# Substitutions in an antibody Fv designed against a head decoration protein

Target, a head decoration protein from Oxalobacteraceae: MTDYTKAAARADASLRRKGGLVTLRRETQPDYDPGTGGPVPGTGGQADYIGTGVKLNYNQDDIDGTLIKQGDQQLLLSPLQRDGTKMPTPSTSDTVLIGAKAYTIADVINLEPTDVALLYTLQLRGV

Starting Fv, numbered sequentially along each chain: VH: EVQLEESGPELVRPGTSVKISCKASGYTSKYYEDGWVKQRPGHGFEWIGDILIVIRLSTNNEKFRGKAILTADTSSSTAYMQLSSLTSEDSAVYFCARHVILDPGSVYWGQGTSVTVSS VL: DIVLTQAAFSNPVTLGASASISCRSSKSLVNYYGYILLYWYLQKPGQSPQLLIYQASTLASGAPDRFSGSGSGTDFTLRISRVEAEDVGVYYCAQEDGESMTFGGGTKLEIK

Backbone model:
Amino acid sequence: MTDYTKAAARADASLRRKGGLVTLRRETQPDYDPGTGGPVPGTGGQADYIGTGVKLNYNQDDIDGTLIKQGDQQLLLSPLQRDGTKMPTPSTSDTVLIGAKAYTIADVINLEPTDVALLYTLQLRGV
Amino acid sequence: EVQLEESGPELVRPGTSVKISCKASGYTSKYYEDGWVKQRPGHGFEWIGDILIVIRLSTNNEKFRGKAILTADTSSSTAYMQLSSLTSEDSAVYFCARHVILDPGSVYWGQGTSVTVSS
Amino acid sequence: DIVLTQAAFSNPVTLGASASISCRSSKSLVNYYGYILLYWYLQKPGQSPQLLIYQASTLASGAPDRFSGSGSGTDFTLRISRVEAEDVGVYYCAQEDGESMTFGGGTKLEIK
């Protein structure tokens, strides 16, 4: 069986040569405590995950003719954060920050043969 | 089995260009990166650059900027390297190598392309 | 830029004995995340390189299990536990990071 952790490390090195800093921003709601009837203190909030990615335009035969809208862009995102820890699997509720610009995520395609992600492909849309 | 076949030997004049091909056969996914290296006696191996096929984006060693251009044709599973403004320093054996993203323990090499620049 | 240094020749070894080949990096290859993208290749006369070890210590697909890799930081070793005649060639270490890929100068295995 292929060691997908080692595969993720190699993919990250390749993306670092090609891309730049990308932030995945996630909002989470606090956990609910049925004992108090309110939020569990210290749960929820905003988390930023700093990684590496390459942003490209959809503009050629690589576009498969699906629901890609005008101005959408493609992001290839490393499976690792820049500190080497796992990049959490992106979801369409997350925000992507690249430089001064923010994007919403219209779609996520993972190369994730087990629960170890090797590559994320995101369809980005301007906010 | 994956096999990489490079184009044949080149004997060329200074100041010209050459384009080397590297065609893969066998089963392969789009999740790979093709690299190119130069080998000369006394200089060992030098990394020229690589191209990540999923996005068709290359990275070149700064030493080879302006010298080497990496491209690929995914429909024919062929990578290309064009060397320009050839000098005697470009005489070498050039190898392509395919790194499979899903299996970092499997690297496939072409047989090498000899380029000889003679004045 | 990272420089990988290897001696041009190994210490001579008899068939069936162990051999070690050293590679020294000009700076640490262990990033603070704990992974090391160091490779060992064998190039036999007239052939393409063959990957033996990847990520410092992991045996490559199809490589004989008499090859092993060890080391961290700046000093790395390829060990051959039972040298065979077919192991003759030049051994290269190589590394990659988020900027480049570099190769050592190669070490020719000598059999006495």

All structures and binding effects here are a model's predictions, not measurements.

## Step 1: heavy-chain Y31E and E33D, light-chain D97W

With heavy-chain Y31E and E33D and light-chain D97W, predicted binding was weaker than for the starting design. In CDR-H1, D33 kept the glutamate's salt bridges to target R10, R17 and K18 and its hydrogen bond to S14, but E31 lost the tyrosine's packing against target L111 and L119. In CDR-L3, W97 lost a backbone hydrogen bond to target R17. The start remained the current lead.

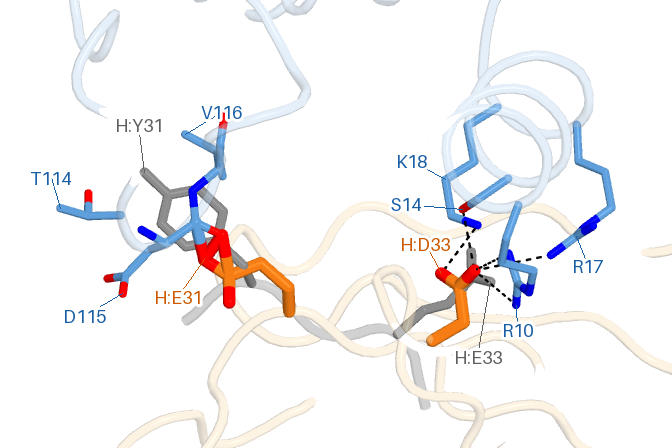
Heavy-chain E33D and Y31E near target R10, R17, K18 and T114, with old side chains gray, new ones orange and target residues blue. Only one of the repeated predictions is pictured each time, with dashes for its possible hydrogen bonds; the description keeps to bonds found in a majority of the models.

## Step 2: heavy-chain Y31K and E33L, light-chain Y39N

For heavy-chain Y31K and E33L with light-chain Y39N, the prediction was far worse binding. The model could not place this variant reliably. Leucine cannot form salt bridges and lysine suits a leucine patch poorly, but neither substitution was isolated.

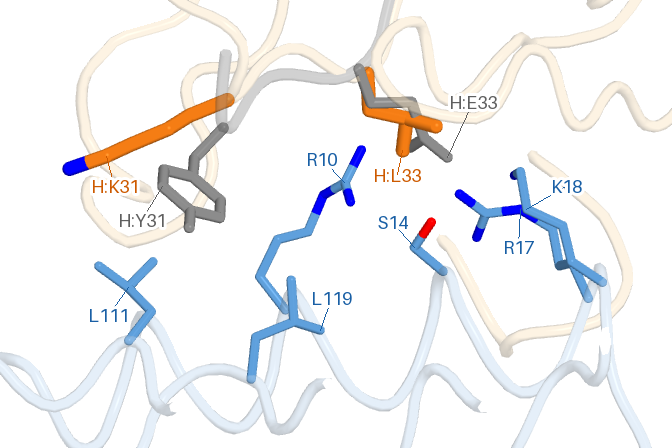
Heavy-chain E33L and Y31K overlaid on the earlier pose, near target R10, R17, K18, L111 and L119.

## Step 3: light-chain Y32F

The light-chain Y32F variant was predicted to bind about equally well. This CDR-L1 residue grazed target R82 before and D83 afterward, so its hydroxyl apparently mattered little here. The current lead stayed.

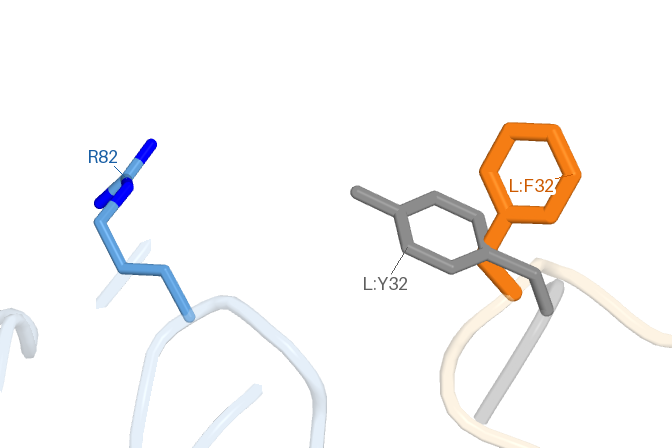
Light-chain Y32F beside target R82.

## Step 4: heavy-chain T59Q

Heavy-chain T59Q worsened predicted affinity. In CDR-H2, glutamine kept threonine's hydrogen bond to the backbone of target R17 but lost the one to K18. Nearby hydrophobic contacts also disappeared, suggesting that the longer side chain unsettled the fit.

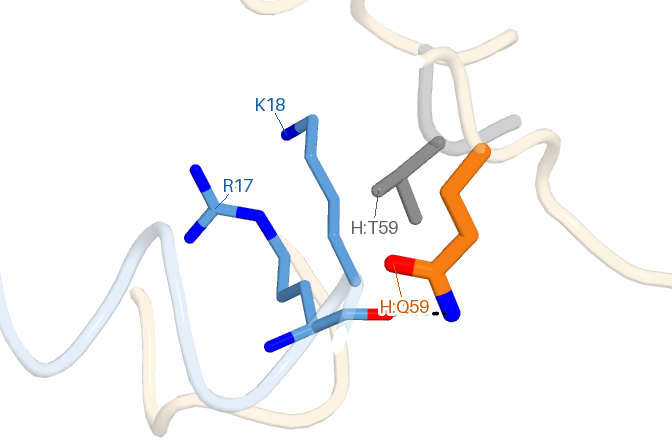
Heavy-chain T59Q with target R17 and K18.

## Step 5: light-chain Y39F and G98K

Carrying light-chain Y39F and G98K, the binder was severely impaired in predicted binding. No dependable complex emerged. G98, in CDR-L3, had shared a backbone hydrogen bond with target R17, where lysine might add crowding and charge repulsion. Y39F could also have contributed.

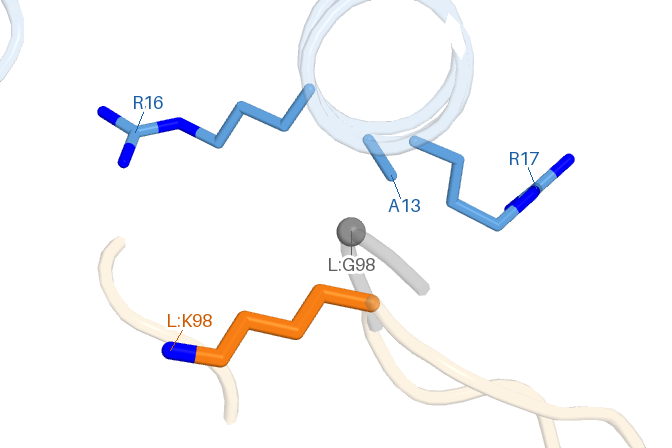
Light-chain G98K near target A13, R16 and R17.

## Step 6: light-chain Y39T

Computed binding strength for light-chain Y39T was lower than for the current lead. The CDR-L1 tyrosine had only brushed target R10, and threonine made no lasting contact. Light-chain D97 also lost its hydrogen bond to target R17, so Y39 may have supported neighboring residues.

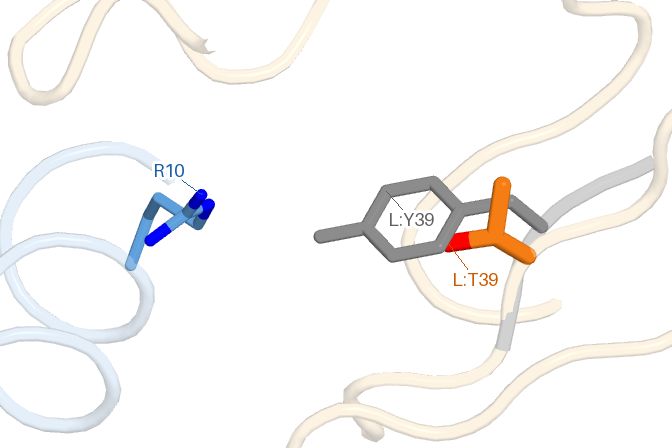
Light-chain Y39T near target R10.

## Step 7: light-chain D97W

On its own, light-chain D97W was predicted to bind less strongly than the current lead. Tryptophan skimmed target R16 and again lost the backbone hydrogen bond to R17. Aspartate probably favored the loop shape needed for that bond, and its charge suited the basic helix.

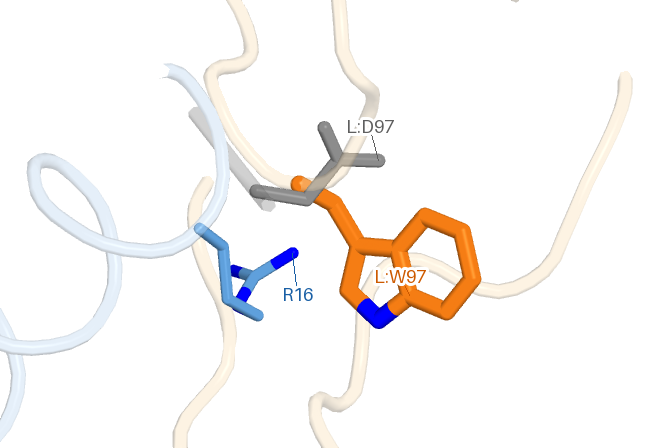
Light-chain D97W beside target R16.

## Step 8: heavy-chain L52M

Heavy-chain L52M made no real difference to predicted binding. In CDR-H2, methionine still lay against target K18 and also reached L15, while heavy-chain V54 lost contact with target L76. Either aliphatic side chain seemed adequate, and leucine was kept.

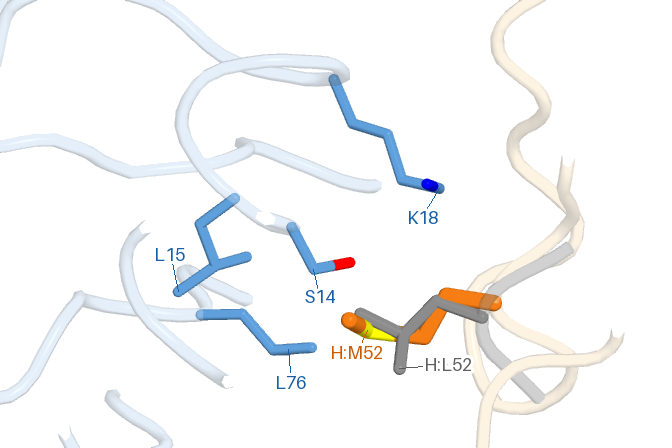
Heavy-chain L52M among target S14, L15, K18 and L76.

## Step 9: light-chain Y39D and T58L

The variant with light-chain Y39D and T58L was expected to bind worse. In CDR-L2, L58 touched target K6 as threonine had. D39 failed to engage target R10 despite its complementary charge, and light-chain E96 lost packing against that arginine. This fitted a supporting role for Y39, without clearing T58L.

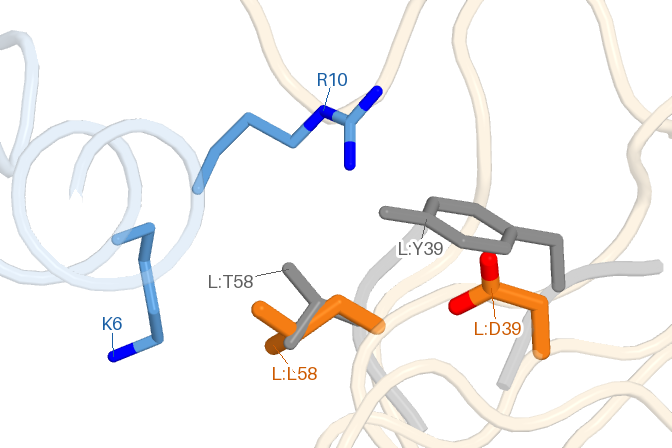
Light-chain T58L and Y39D with target K6 and R10.

## Step 10: heavy-chain E33Q

Heavy-chain E33Q sharply worsened predicted affinity. The model no longer settled on a binding arrangement. Glutamine resembles glutamate in size but is neutral, so the charge facing target R10, R17 and K18 was probably essential. Consistently, the D33 variant had kept its salt bridges, whereas the L33 variant could not be placed.

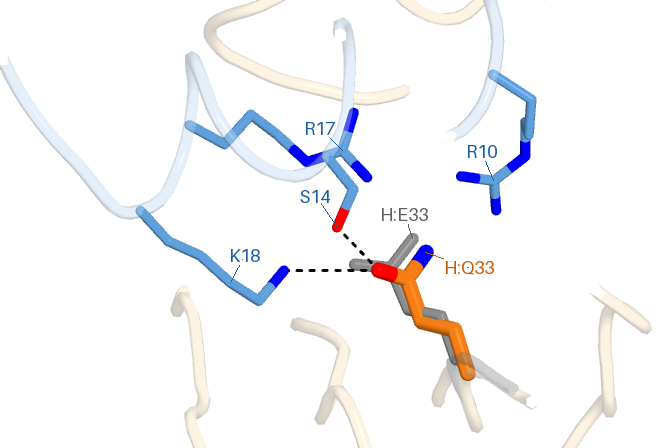
Heavy-chain E33Q with target R10, S14, R17 and K18.

## Step 11: heavy-chain V54Y and L57I

Carrying heavy-chain V54Y and L57I, the binder improved in predicted binding and became the current lead. In CDR-H2, I57 preserved leucine's contacts with target K18 and V54. Y54 gave up valine's contact with target L76 and found no steady replacement. The contacts did not explain the gain.

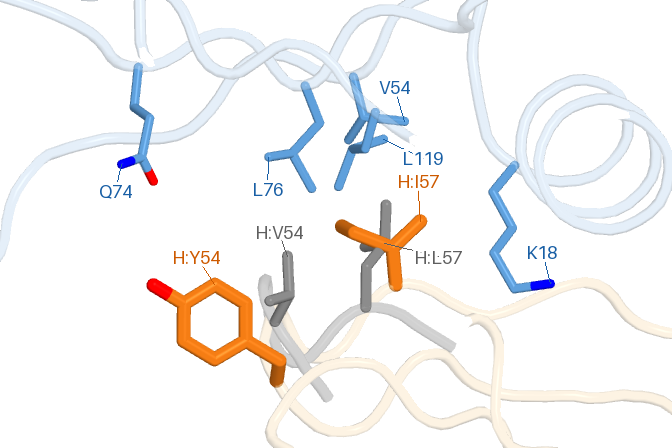
Heavy-chain L57I and V54Y near target K18, V54, Q74 and L76.

## Step 12: light-chain Y32N and D97W

Predicted binding strength with light-chain Y32N and D97W was lower than for the current lead. N32 stayed peripheral, like the tyrosine, while light-chain positions 97 and 98 both lost their backbone hydrogen bonds to target R17. Given step 7, D97W alone might have accounted for the decline.

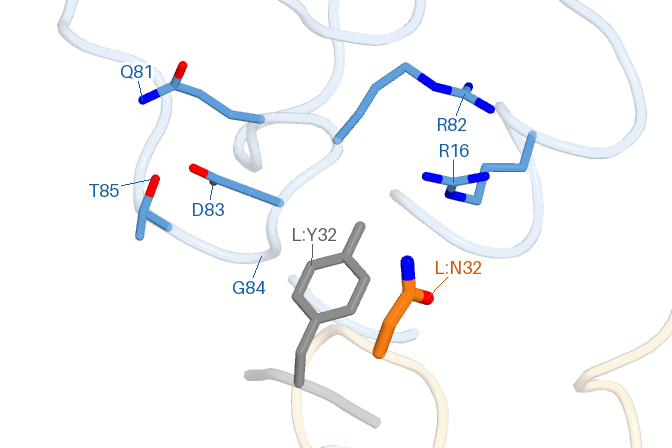
Light-chain Y32N near target R16, R82, D83 and G84.

## Step 13: heavy-chain I55F

The heavy-chain I55F variant was predicted to bind more strongly and became the current lead. Both side chains at this CDR-H2 position rested against target L56 and L76. The broader aromatic ring probably covered these hydrophobic strand residues more fully.

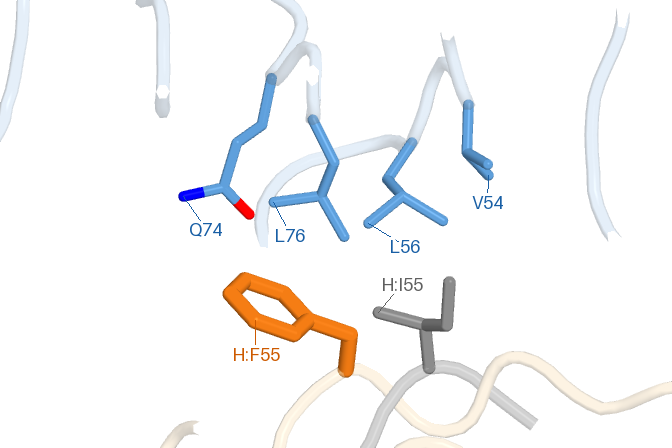
Heavy-chain I55F with target V54, L56, Q74 and L76.

## Step 14: heavy-chain L102S, light-chain Y35E and E99R

For heavy-chain L102S with light-chain Y35E and E99R, the prediction was better binding. In CDR-H3, S102 traded leucine's contacts with target L118 and L119 for contact with A7 and a hydrogen bond to the V116 backbone. Heavy-chain I101 gained a backbone hydrogen bond to target R10.

In CDR-L1, E35 kept tyrosine's contacts with target T5, K6 and A9 and added a salt bridge to K6. Light-chain position 99 remained marginal to target R17. The new polar pairings plausibly helped, though no substitution was isolated. All three entered the current lead.

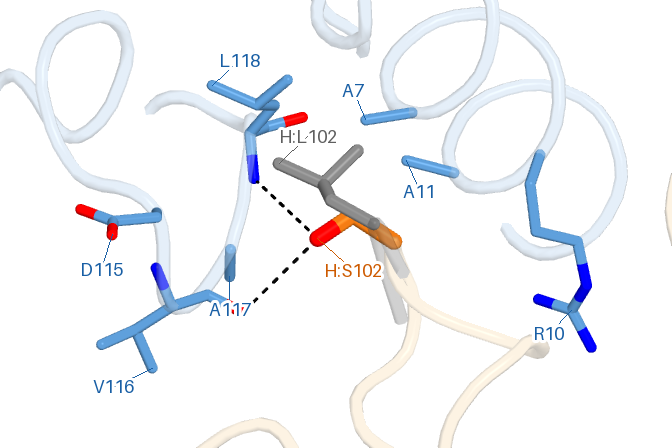
Heavy-chain L102S near target A7, R10, V116 and L118.

## Step 15: heavy-chain Y31H, I51F and L52F

The variant with heavy-chain Y31H, I51F and L52F was predicted to bind worse. Y31 had covered target L111, A117 and L119 and hydrogen-bonded to T121, whereas histidine met E112 and D115 instead. Position 51 stayed out of contact, and F52 added target L76 to its contact with K18. Heavy-chain I101 lost its bond to target R10, so losses in CDR-H1 and CDR-H3 may have outweighed the added packing.

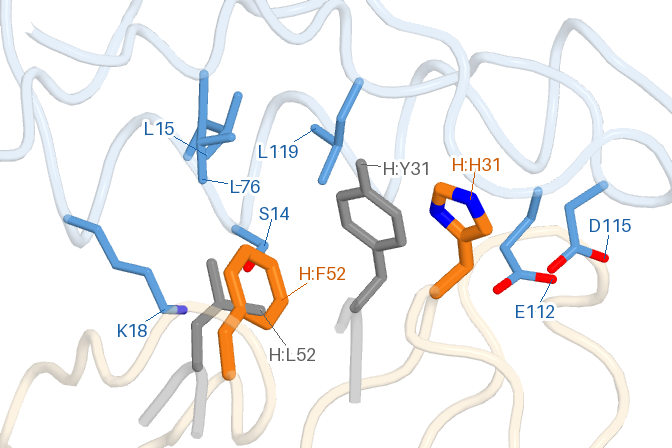
Heavy-chain Y31H and L52F near target K18, L76, E112 and D115.

## Step 16: heavy-chain Y54F, light-chain Y33F and D97G

Heavy-chain Y54F with light-chain Y33F and D97G worsened predicted affinity. Heavy-chain position 54 still made no stable contact. In CDR-L1, F33 kept its contacts with target A9, L80 and G84 and added D12, but light-chain Y32 lost a hydrogen bond to target R16. Both CDR-L3 backbone bonds to target R17 vanished, again suggesting that D97 helped shape the loop.

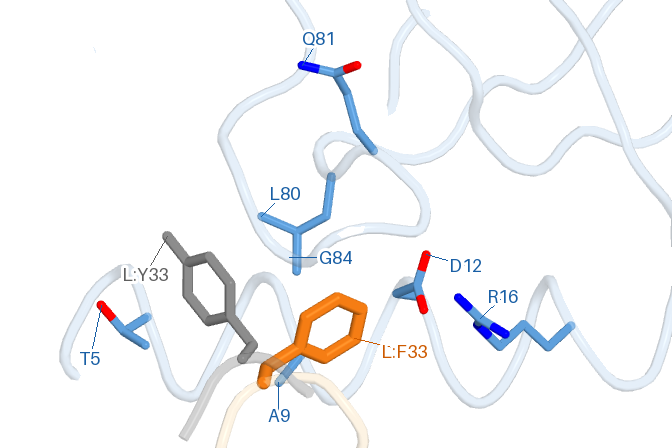
Light-chain Y33F near target A9, D12, L80 and G84.

## The final design

The best design was that of step 14, predicted to bind far better than the start and with a confidently modelled interface. It carried heavy-chain V54Y, I55F, L57I and L102S and light-chain Y35E and E99R.

Final sequence: VH: EVQLEESGPELVRPGTSVKISCKASGYTSKYYEDGWVKQRPGHGFEWIGDILIYFRISTNNEKFRGKAILTADTSSSTAYMQLSSLTSEDSAVYFCARHVISDPGSVYWGQGTSVTVSS VL: DIVLTQAAFSNPVTLGASASISCRSSKSLVNYYGEILLYWYLQKPGQSPQLLIYQASTLASGAPDRFSGSGSGTDFTLRISRVEAEDVGVYYCAQEDGRSMTFGGGTKLEIK

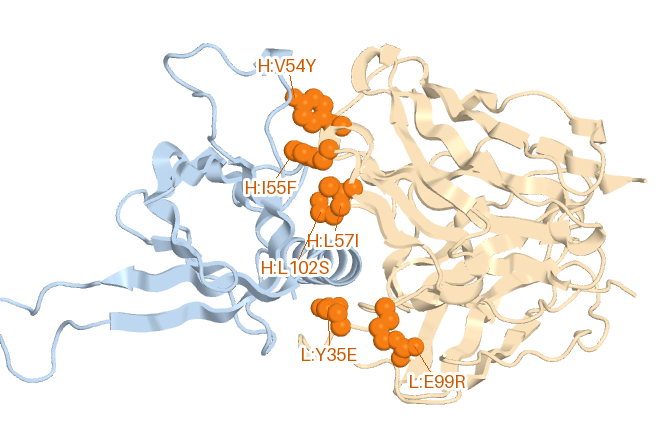
The final complex, with the target pale blue, the binder pale orange and substituted side chains as orange spheres.

## What this target wants from a binder

The predictions favor acidic side chains facing the target's basic helix: heavy-chain E33 and D50 and light-chain E96 around target R10, R17 and K18, and possibly light-chain E35 at K6. They also favor preserving the hydrogen bonds from light-chain D97 and G98 and heavy-chain T59 to target R17.

Beside the helix, they favor hydrophobic cover, with heavy-chain F55 over target L56 and L76 and, on less direct evidence, heavy-chain Y31 over target L111 and L119. A small polar residue at heavy-chain 102 appears compatible with the target's V116 loop.

Above all, the predictions argue against neutralizing heavy-chain E33. They also discourage glutamine at heavy-chain 59 and replacing light-chain D97 or Y39, even though that tyrosine hardly met the target.